Interviewer: How does an antibody grip a surface where acidic side chains lie among aromatic and aliphatic ones? That is the problem posed by this barstar family protein from Enterobacterales.

The target: MIFKFYEKYPSLDISQVFCARIDPEIRLSSELLKSFYYLLWFPGYFGFNWDALNDCLCDLSWIDSKKIVIIHEKLPELLDGEKVIYLDILSHAVLSWQDDNALDFEVYFKQEDKQQIEELLTLAKRNEESKG

The starting antibody Fv, numbered sequentially along each chain: VH: EVQLVESGGGLVQPGGSLRLSCAASGFTFSRYYMHWVRQAPGKGLEWVASISHRGYFIYYADSVKGRFTISADTSKNTAYLQMNSLRAEDTAVYYCARQSLRSGKGSRKHFDYWGQGTLVTVSS VL: DIQMTQSPSSLSASVGDRVTITCRASQSIYNRLAWYQQKPGKAPKLLIYSASTLQSGVPSRFSGSRSGTDFTLTISSLQPEDFATYYCQQGLVSPVTFGQGTKVEIK

This is the structural model for those sequences.
């Protein structure tokens, strides 16, 4: 599993780690995208869509930290198709940074959400044929 | 080693159709954006279409929108370009190109590997 | 769309010359610029990305720089294999756009 799952909120050295806490009350993708924009200091060219989120999470050149952590207290209550896309984007970003070693990029979810997240990611792999 | 091999080019009459294929190997295909870029004889490079990893995001150049369809089959590691209602100005060598995942901190909208190209000629 | 204006459209140079090609973006693209080399009958080859980062396997005689919206590709000592057409490309937004190309010919 590419994500980290916690029971107790992780203890992070804020002087060494750039941390973004995702508001557990988010219910709309527009709110989630706006949250990322402000929390991770996305540049003004950010397009507020899923493709733009993917691009920025694989870039992060404007943040001068060796470790960035995204923490969820609750999987956001997006539409089901949007949850799949969001989780797959986060998974893709984690894998992208593991291959490069330029940045330690970690995504945390609560342990109680693990089964739902695993099911959604499995669905993404099974159902994904590229569409024209 | 990373390889991209285009096929499906040829001679077609105006209004006709062709389907181009880009067979990929040497990398995890589903992780990459794939692009089609064309070059008319003696001219520069023109971006045509892109498809994101797993097909979530698809974009077209205005010049081809409504006529061309990009797709991919991750089980076959192959991207496709369905070209309908072809016009003389679509005559070009068509390249498939892989968008870099990442190359240090910075932009990833650049193409680190290209296929050899396949020629499409639209002529009466 | 972001227009990329490349200059010159062609140049003649001798082996050993320092060659400079420029590319101007119609708006700020930050460091989101790539340079490609293309030889006749071949696919383009990535030389430089992020304005100044050399792609693996590219000789150190190639370099890139940025000043605002102006970008420069420099070949410090031109070699026989460097006679080709060079393209810049912005990678900030879709649709990505290319400069019209600069042909480098033997003098």
């Amino acid at each position: 599993m590419i994500f980290k799952f916690y029971e107790k909120y992780p203890s992070l050295d804020i002087s060494q780690v750039f941390c973004a806490r995702i508001d557990p009350e988010i219910r709309l993708s527009s709110e989630l995208l706006k949250s990322f924009y402000y929390l991770l200091w996305f540049p003004g060219y950010f397009g507020f869509n899923w493709d733009a989120l993917n691009d920025c999470l694989c870039d992060l050149s404007w943040i001068d930290s060796k470790k960035i952590v995204i923490i969820h207290e609750k999987l956001p209550e997006l539409l089901d198709g949007e949850k799949v896309i969001y989780l797959d984007i986060l998974s893709h970003a984690v894998l992208s940074w593991q291959d490069d070693n330029a940045l330690d990029f970690e995504v945390y979810f609560k342990q109680e959400d693990k089964q739902q997240i695993e099911e959604l990611l499995t669905l993404a792999k099974r159902n994904e044929e590229s569409k024209g | 080693e990373v390889q991209l091999v285009e096929s499906g080019g040829g001679l077609v009459q105006p209004g006709g159709s062709l389907r181009l294929s880009c067979a990929a190997s040497g990398f995890t295909f589903s992780r990459y954006y794939m692009h089609w870029v064309r070059q008319a004889p003696g001219k520069g490079l023109e971006w045509v279409a892109s498809i994101s990893h797993r097909g979530y995001f698809i974009y077209y150049a205005d010049s081809v929108k409504g006529r061309f369809t990009i797709s991919a089959d991750t089980s076959k590691n192959t991207a496709y370009l369905q070209m309908n209602s072809l016009r003389a100005e679509d005559t070009a060598v068509y390249y498939c190109a892989r968008q870099s995942l990442r190359s240090g901190k910075g932009s990833r909208k650049h193409f680190d590997y290209w296929g050899q190209g396949t020629l499409v000629t639209v002529s009466s | 769309d972001i227009q990329m204006t490349q200059s010159p459209s062609s140049l003649s140079a001798s082996v050993g010359d320092r060659v400079t090609i420029t590319c101007r973006a119609s708006q700020s693209i930050y460091n989101r610029l790539a340079w490609y080399q293309q030889k006749p009958g071949k696919a383009p080859k990535l030389l430089i990305y992020s304005a100044s980062t050399l792609q693996s396997g590219v000789p150190s005689r190639f370099s890139g720089s940025r000043s605002g919206t102006d970008f420069t590709l420099t070949i410090s000592s031109l070699q026989p294999e460097d006679f080709a057409t060079y393209y810049c490309q912005q990678g900030l937004v879709s649709p990505v756009t290319f400069g019209q190309g600069t042909k480098v010919e033997i003098k």

Designer: The site is largely helical, and a binder has to make up for the water it strips from those carboxylates. Every structure and outcome here is a computed prediction, with no assay behind it.

Interviewer: The first design combines VH R54Y in CDR-H2 with VL L92Y in CDR-L3. What happens?

Designer: It ranks far lower than the parent, the best design so far. In the parent, VH Arg54 forms a salt bridge with target Asp88 and lies against Glu128, while VL Leu92 rests on target Tyr45. The new design has no reliable pose, and this pair alone cannot show which change is responsible.

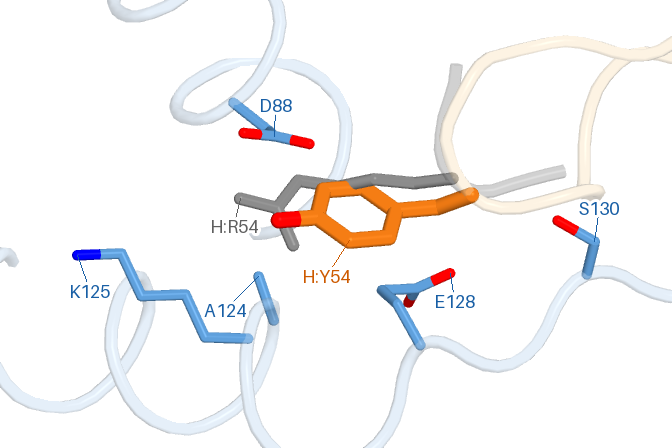
VH R54Y overlaid on the parent's pose near target Asp88 and Glu128, with the old side chain gray, the new one orange and target residues blue. Each close-up shows one of several predicted models, with close polar atoms joined by dashes; only those that persist from model to model count as bonds in the text.

Interviewer: What about VH R102K with R108G, both in CDR-H3?

Designer: Together they are predicted to impair binding. VH Arg102 pairs with target Asp100 and leans on Trp97, and VH Arg108 touches target Cys58. Neither replacement keeps a steady contact, and hydrogen bonds shift elsewhere. Lysine lacks arginine's flat guanidinium and glycine has no side chain, so either could contribute.

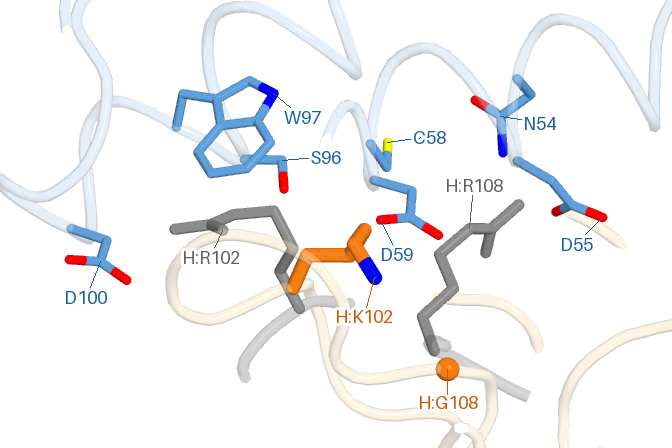
VH R102K and R108G, with target Cys58, Trp97 and Asp100.

Interviewer: And VH H53L in CDR-H2?

Designer: By the model, it is far less likely to bind. The parent's histidine sits against target His92, whereas leucine leaves the complex without a dependable pose. I infer that the position favors a flat ring, some polarity, or both.

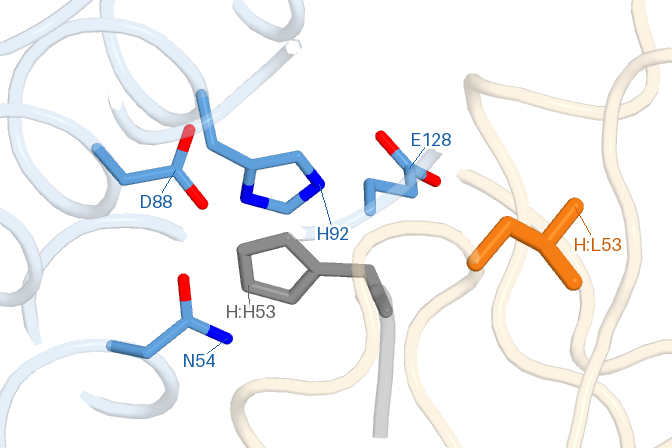
VH H53L, with target Asn54, Asp88 and His92.

Interviewer: How does VH G106R in CDR-H3 fare?

Designer: It ranks lower. The glycine's backbone hydrogen-bonds to target Asp59; arginine gives that up and lies against target Ser61. Glycine probably lets the loop approach closely, which added positive charge does not make up for.

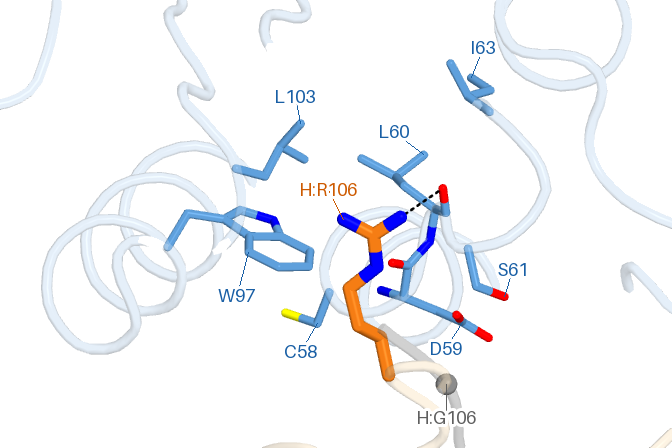
VH G106R, with target Asp59 and Ser61.

Interviewer: What does VH R108K do on its own?

Designer: Predicted binding is essentially unchanged, and the parent stays. Contact moves from target Cys58 to Asp55, and VL Arg32 gains a hydrogen bond to target Ser61. Either long, positive side chain seems acceptable here.

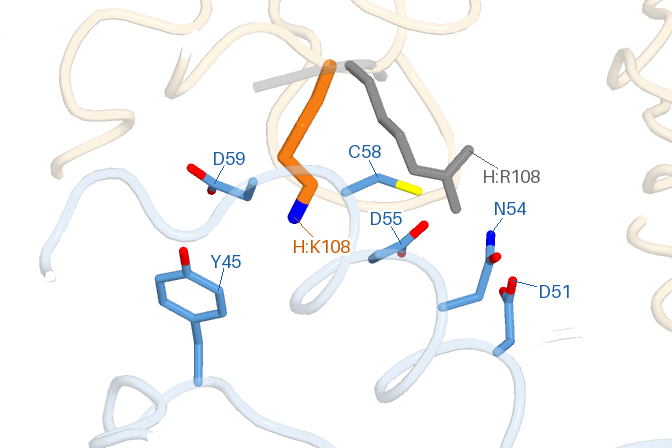
VH R108K, with target Asp55 and Cys58.

Interviewer: And VH G104E, in the same loop?

Designer: That change is predicted to impair binding. Glycine only grazes target Asp100, and glutamate only grazes Ala102. Neighboring loop residues actually gain contacts, so the contacts don't explain the result. Bringing a carboxylate near an acidic surface is one possible cost.

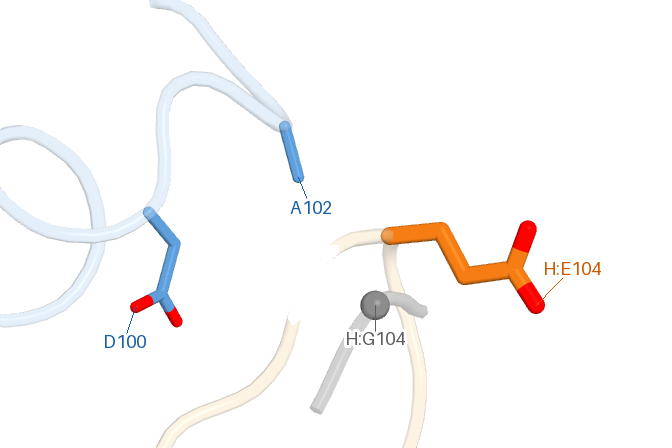
VH G104E, with target Asp100 and Ala102.

Interviewer: Suppose CDR-H2 takes VH H53R and Y56N together.

Designer: The design falls far lower in rank, with no trustworthy pose. The changes remove the ring beside target His92 and the tyrosine that covers target Ile85 and hydrogen-bonds to Asp88. Asparagine is probably too short to do both jobs, but the effects cannot be separated.

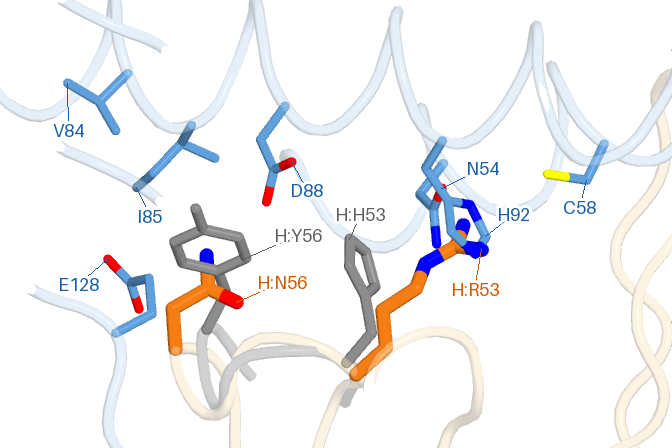
VH H53R and Y56N overlaid on the parent's pose, near target Ile85, Asp88 and His92.

Interviewer: What about VH Y59S in CDR-H2 with VL L92W?

Designer: The model makes this pair far less likely to bind. VH Tyr59 lies against target Asp51 and hydrogen-bonds to it, a distance serine may not span. Tryptophan might crowd target Tyr45, where VL Leu92 fits. With the pose uncertain, both explanations are tentative.

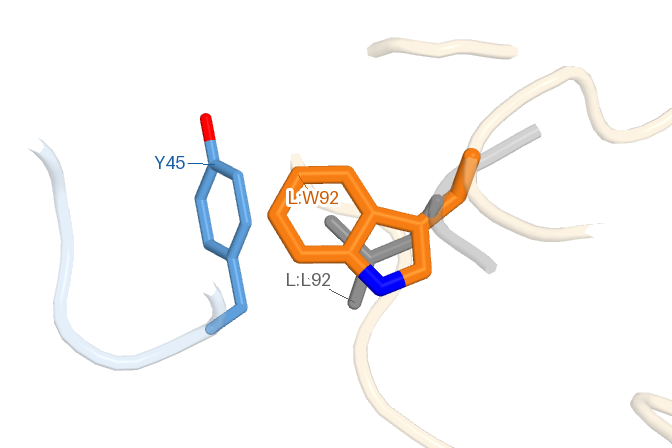
VL L92W, with target Tyr45.

Interviewer: How about VH F57R, also in CDR-H2?

Designer: It is predicted to impair binding severely, and no convincing pose emerges. The parent's phenylalanine nestles against target Trp50 and Asp51. Despite that nearby acid, the spot appears to need a nonpolar ring more than a charge.

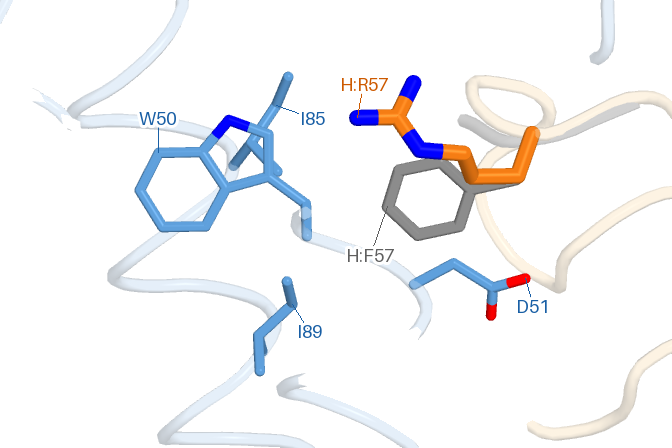
VH F57R overlaid on the parent's pose, near target Trp50 and Asp51.

Interviewer: What happens with VH R102Y?

Designer: It ranks lower. Tyrosine settles against target Cys58 and Asp59, abandoning arginine's contact with Trp97 and its salt bridge to Asp100. Lysine also misses that bridge in the earlier pair, so arginine's shape may matter along with its charge.

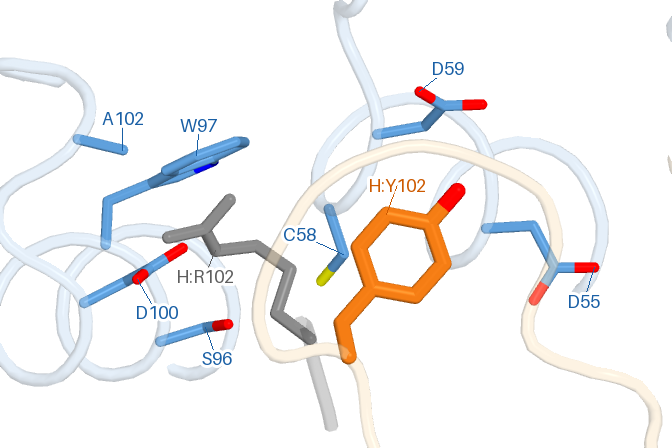
VH R102Y, with target Cys58, Asp59, Trp97 and Asp100.

Interviewer: And VH R54Y by itself?

Designer: Alone, it is far less likely to bind, by the model, and again the pose is unresolved. A neutral ring cannot replace the salt bridge to target Asp88, which is the likely reason. This change is enough to account for the first design's outcome, leaving the effect of VL L92Y unknown.

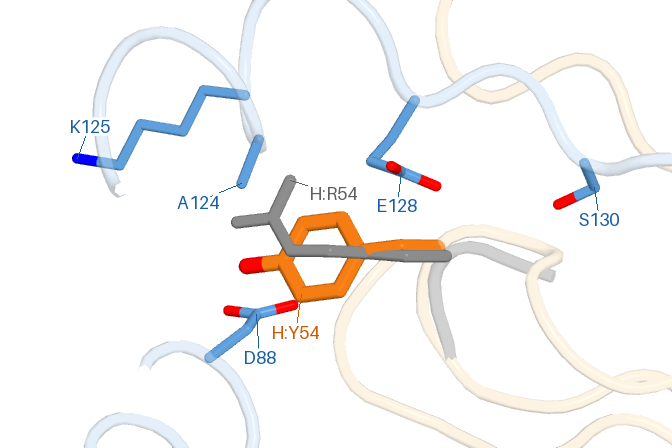
VH R54Y overlaid on the parent's pose, near target Asp88, Lys125 and Glu128.

Interviewer: What about VH S107P with K109R in CDR-H3?

Designer: The pair is predicted to improve binding and becomes the new parent. VH Lys109 only brushes target Asp55, but arginine lies against it and forms salt bridges with both Asp51 and Asp55. VH Arg108 also gains a hydrogen bond to the backbone of target Cys58. Proline, like serine, hardly meets target Asp59, though it may stiffen the loop. The bridges are a plausible cause, but neither change is tested alone.

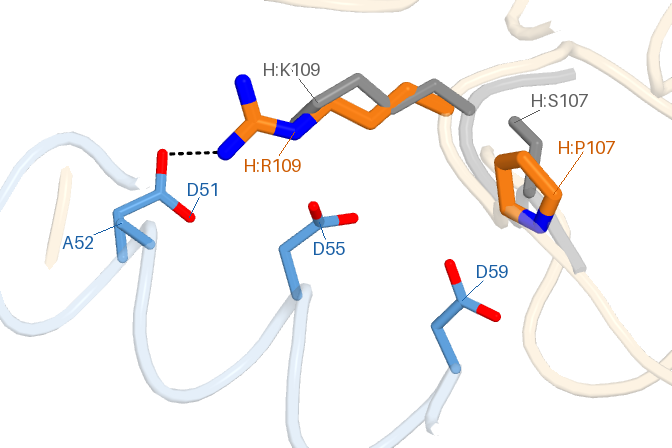
VH S107P and K109R, with target Asp51, Asp55 and Asp59.

Interviewer: On that parent, how does VH R102I fare with VL Y30F in CDR-L1?

Designer: This design ranks far lower and has no credible pose. In this parent, VH Arg102 touches target Asp99 and pairs with Asp100, a pairing isoleucine cannot make. VL Tyr30 rests on target Tyr45, and phenylalanine keeps the ring but drops the hydroxyl. The other results at VH position 102 make me suspect the lost arginine, without proving it.

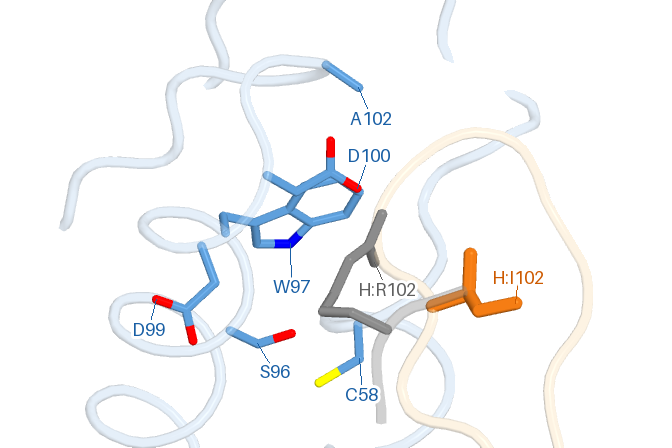
VH R102I, with target Trp97, Asp99 and Asp100.

Interviewer: And VH H53Y?

Designer: It ranks higher, so it is carried forward. Tyrosine keeps the contact with target His92 and also reaches Asn54, touching it and forming a hydrogen bond. Together with the leucine result, this suggests that the position suits an aromatic ring with a polar group.

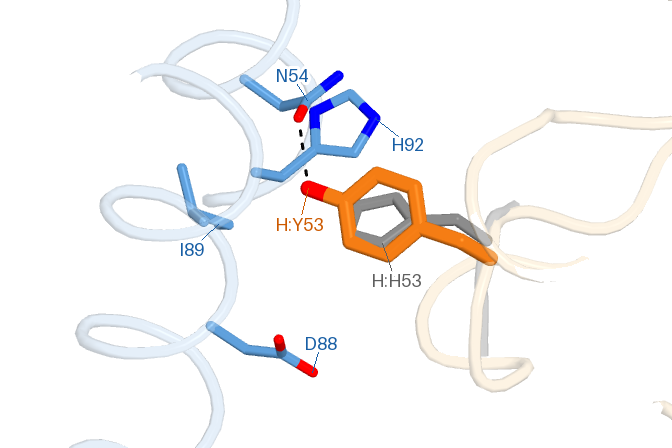
VH H53Y, with target Asn54 and His92.

Interviewer: Which design is best overall?

Designer: That one, carrying VH H53Y, S107P and K109R. It ranks far higher than the start, and its interface is predicted with confidence.

Its sequence: VH: EVQLVESGGGLVQPGGSLRLSCAASGFTFSRYYMHWVRQAPGKGLEWVASISYRGYFIYYADSVKGRFTISADTSKNTAYLQMNSLRAEDTAVYYCARQSLRSGKGPRRHFDYWGQGTLVTVSS VL: DIQMTQSPSSLSASVGDRVTITCRASQSIYNRLAWYQQKPGKAPKLLIYSASTLQSGVPSRFSGSRSGTDFTLTISSLQPEDFATYYCQQGLVSPVTFGQGTKVEIK

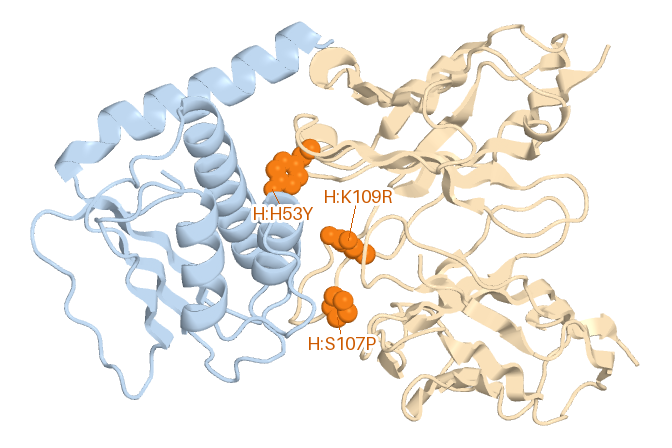
The final complex, with the target pale blue, the binder pale orange and the side chains that differ from the start as orange spheres.

Interviewer: So what does this target want from a binder?

Designer: The predictions favor arginines facing its acids: VH Arg54 at target Asp88 and Glu128, and VH Arg109 at Asp51 and Asp55. VH Arg31 at target Asp99 and VL Arg32 at Asp55 and Asp59 fit that pattern, though neither is varied. VH Arg102 looks worth keeping, although it has no steady contact in the final model.

They also favor rings in CDR-H2: VH Tyr53 at target Asn54 and His92, and VH Phe57 at Trp50. With less direct evidence, VH Tyr56 suits target Asp88 and VH Tyr59 suits Asp51. VH positions 104 and 106 appear best left as glycine, with their backbones meeting target Asp100 and Asp59.

What they disfavor is trading a bridging arginine for a neutral residue, replacing those rings with aliphatic or charged side chains, and adding charge or bulk at those glycines.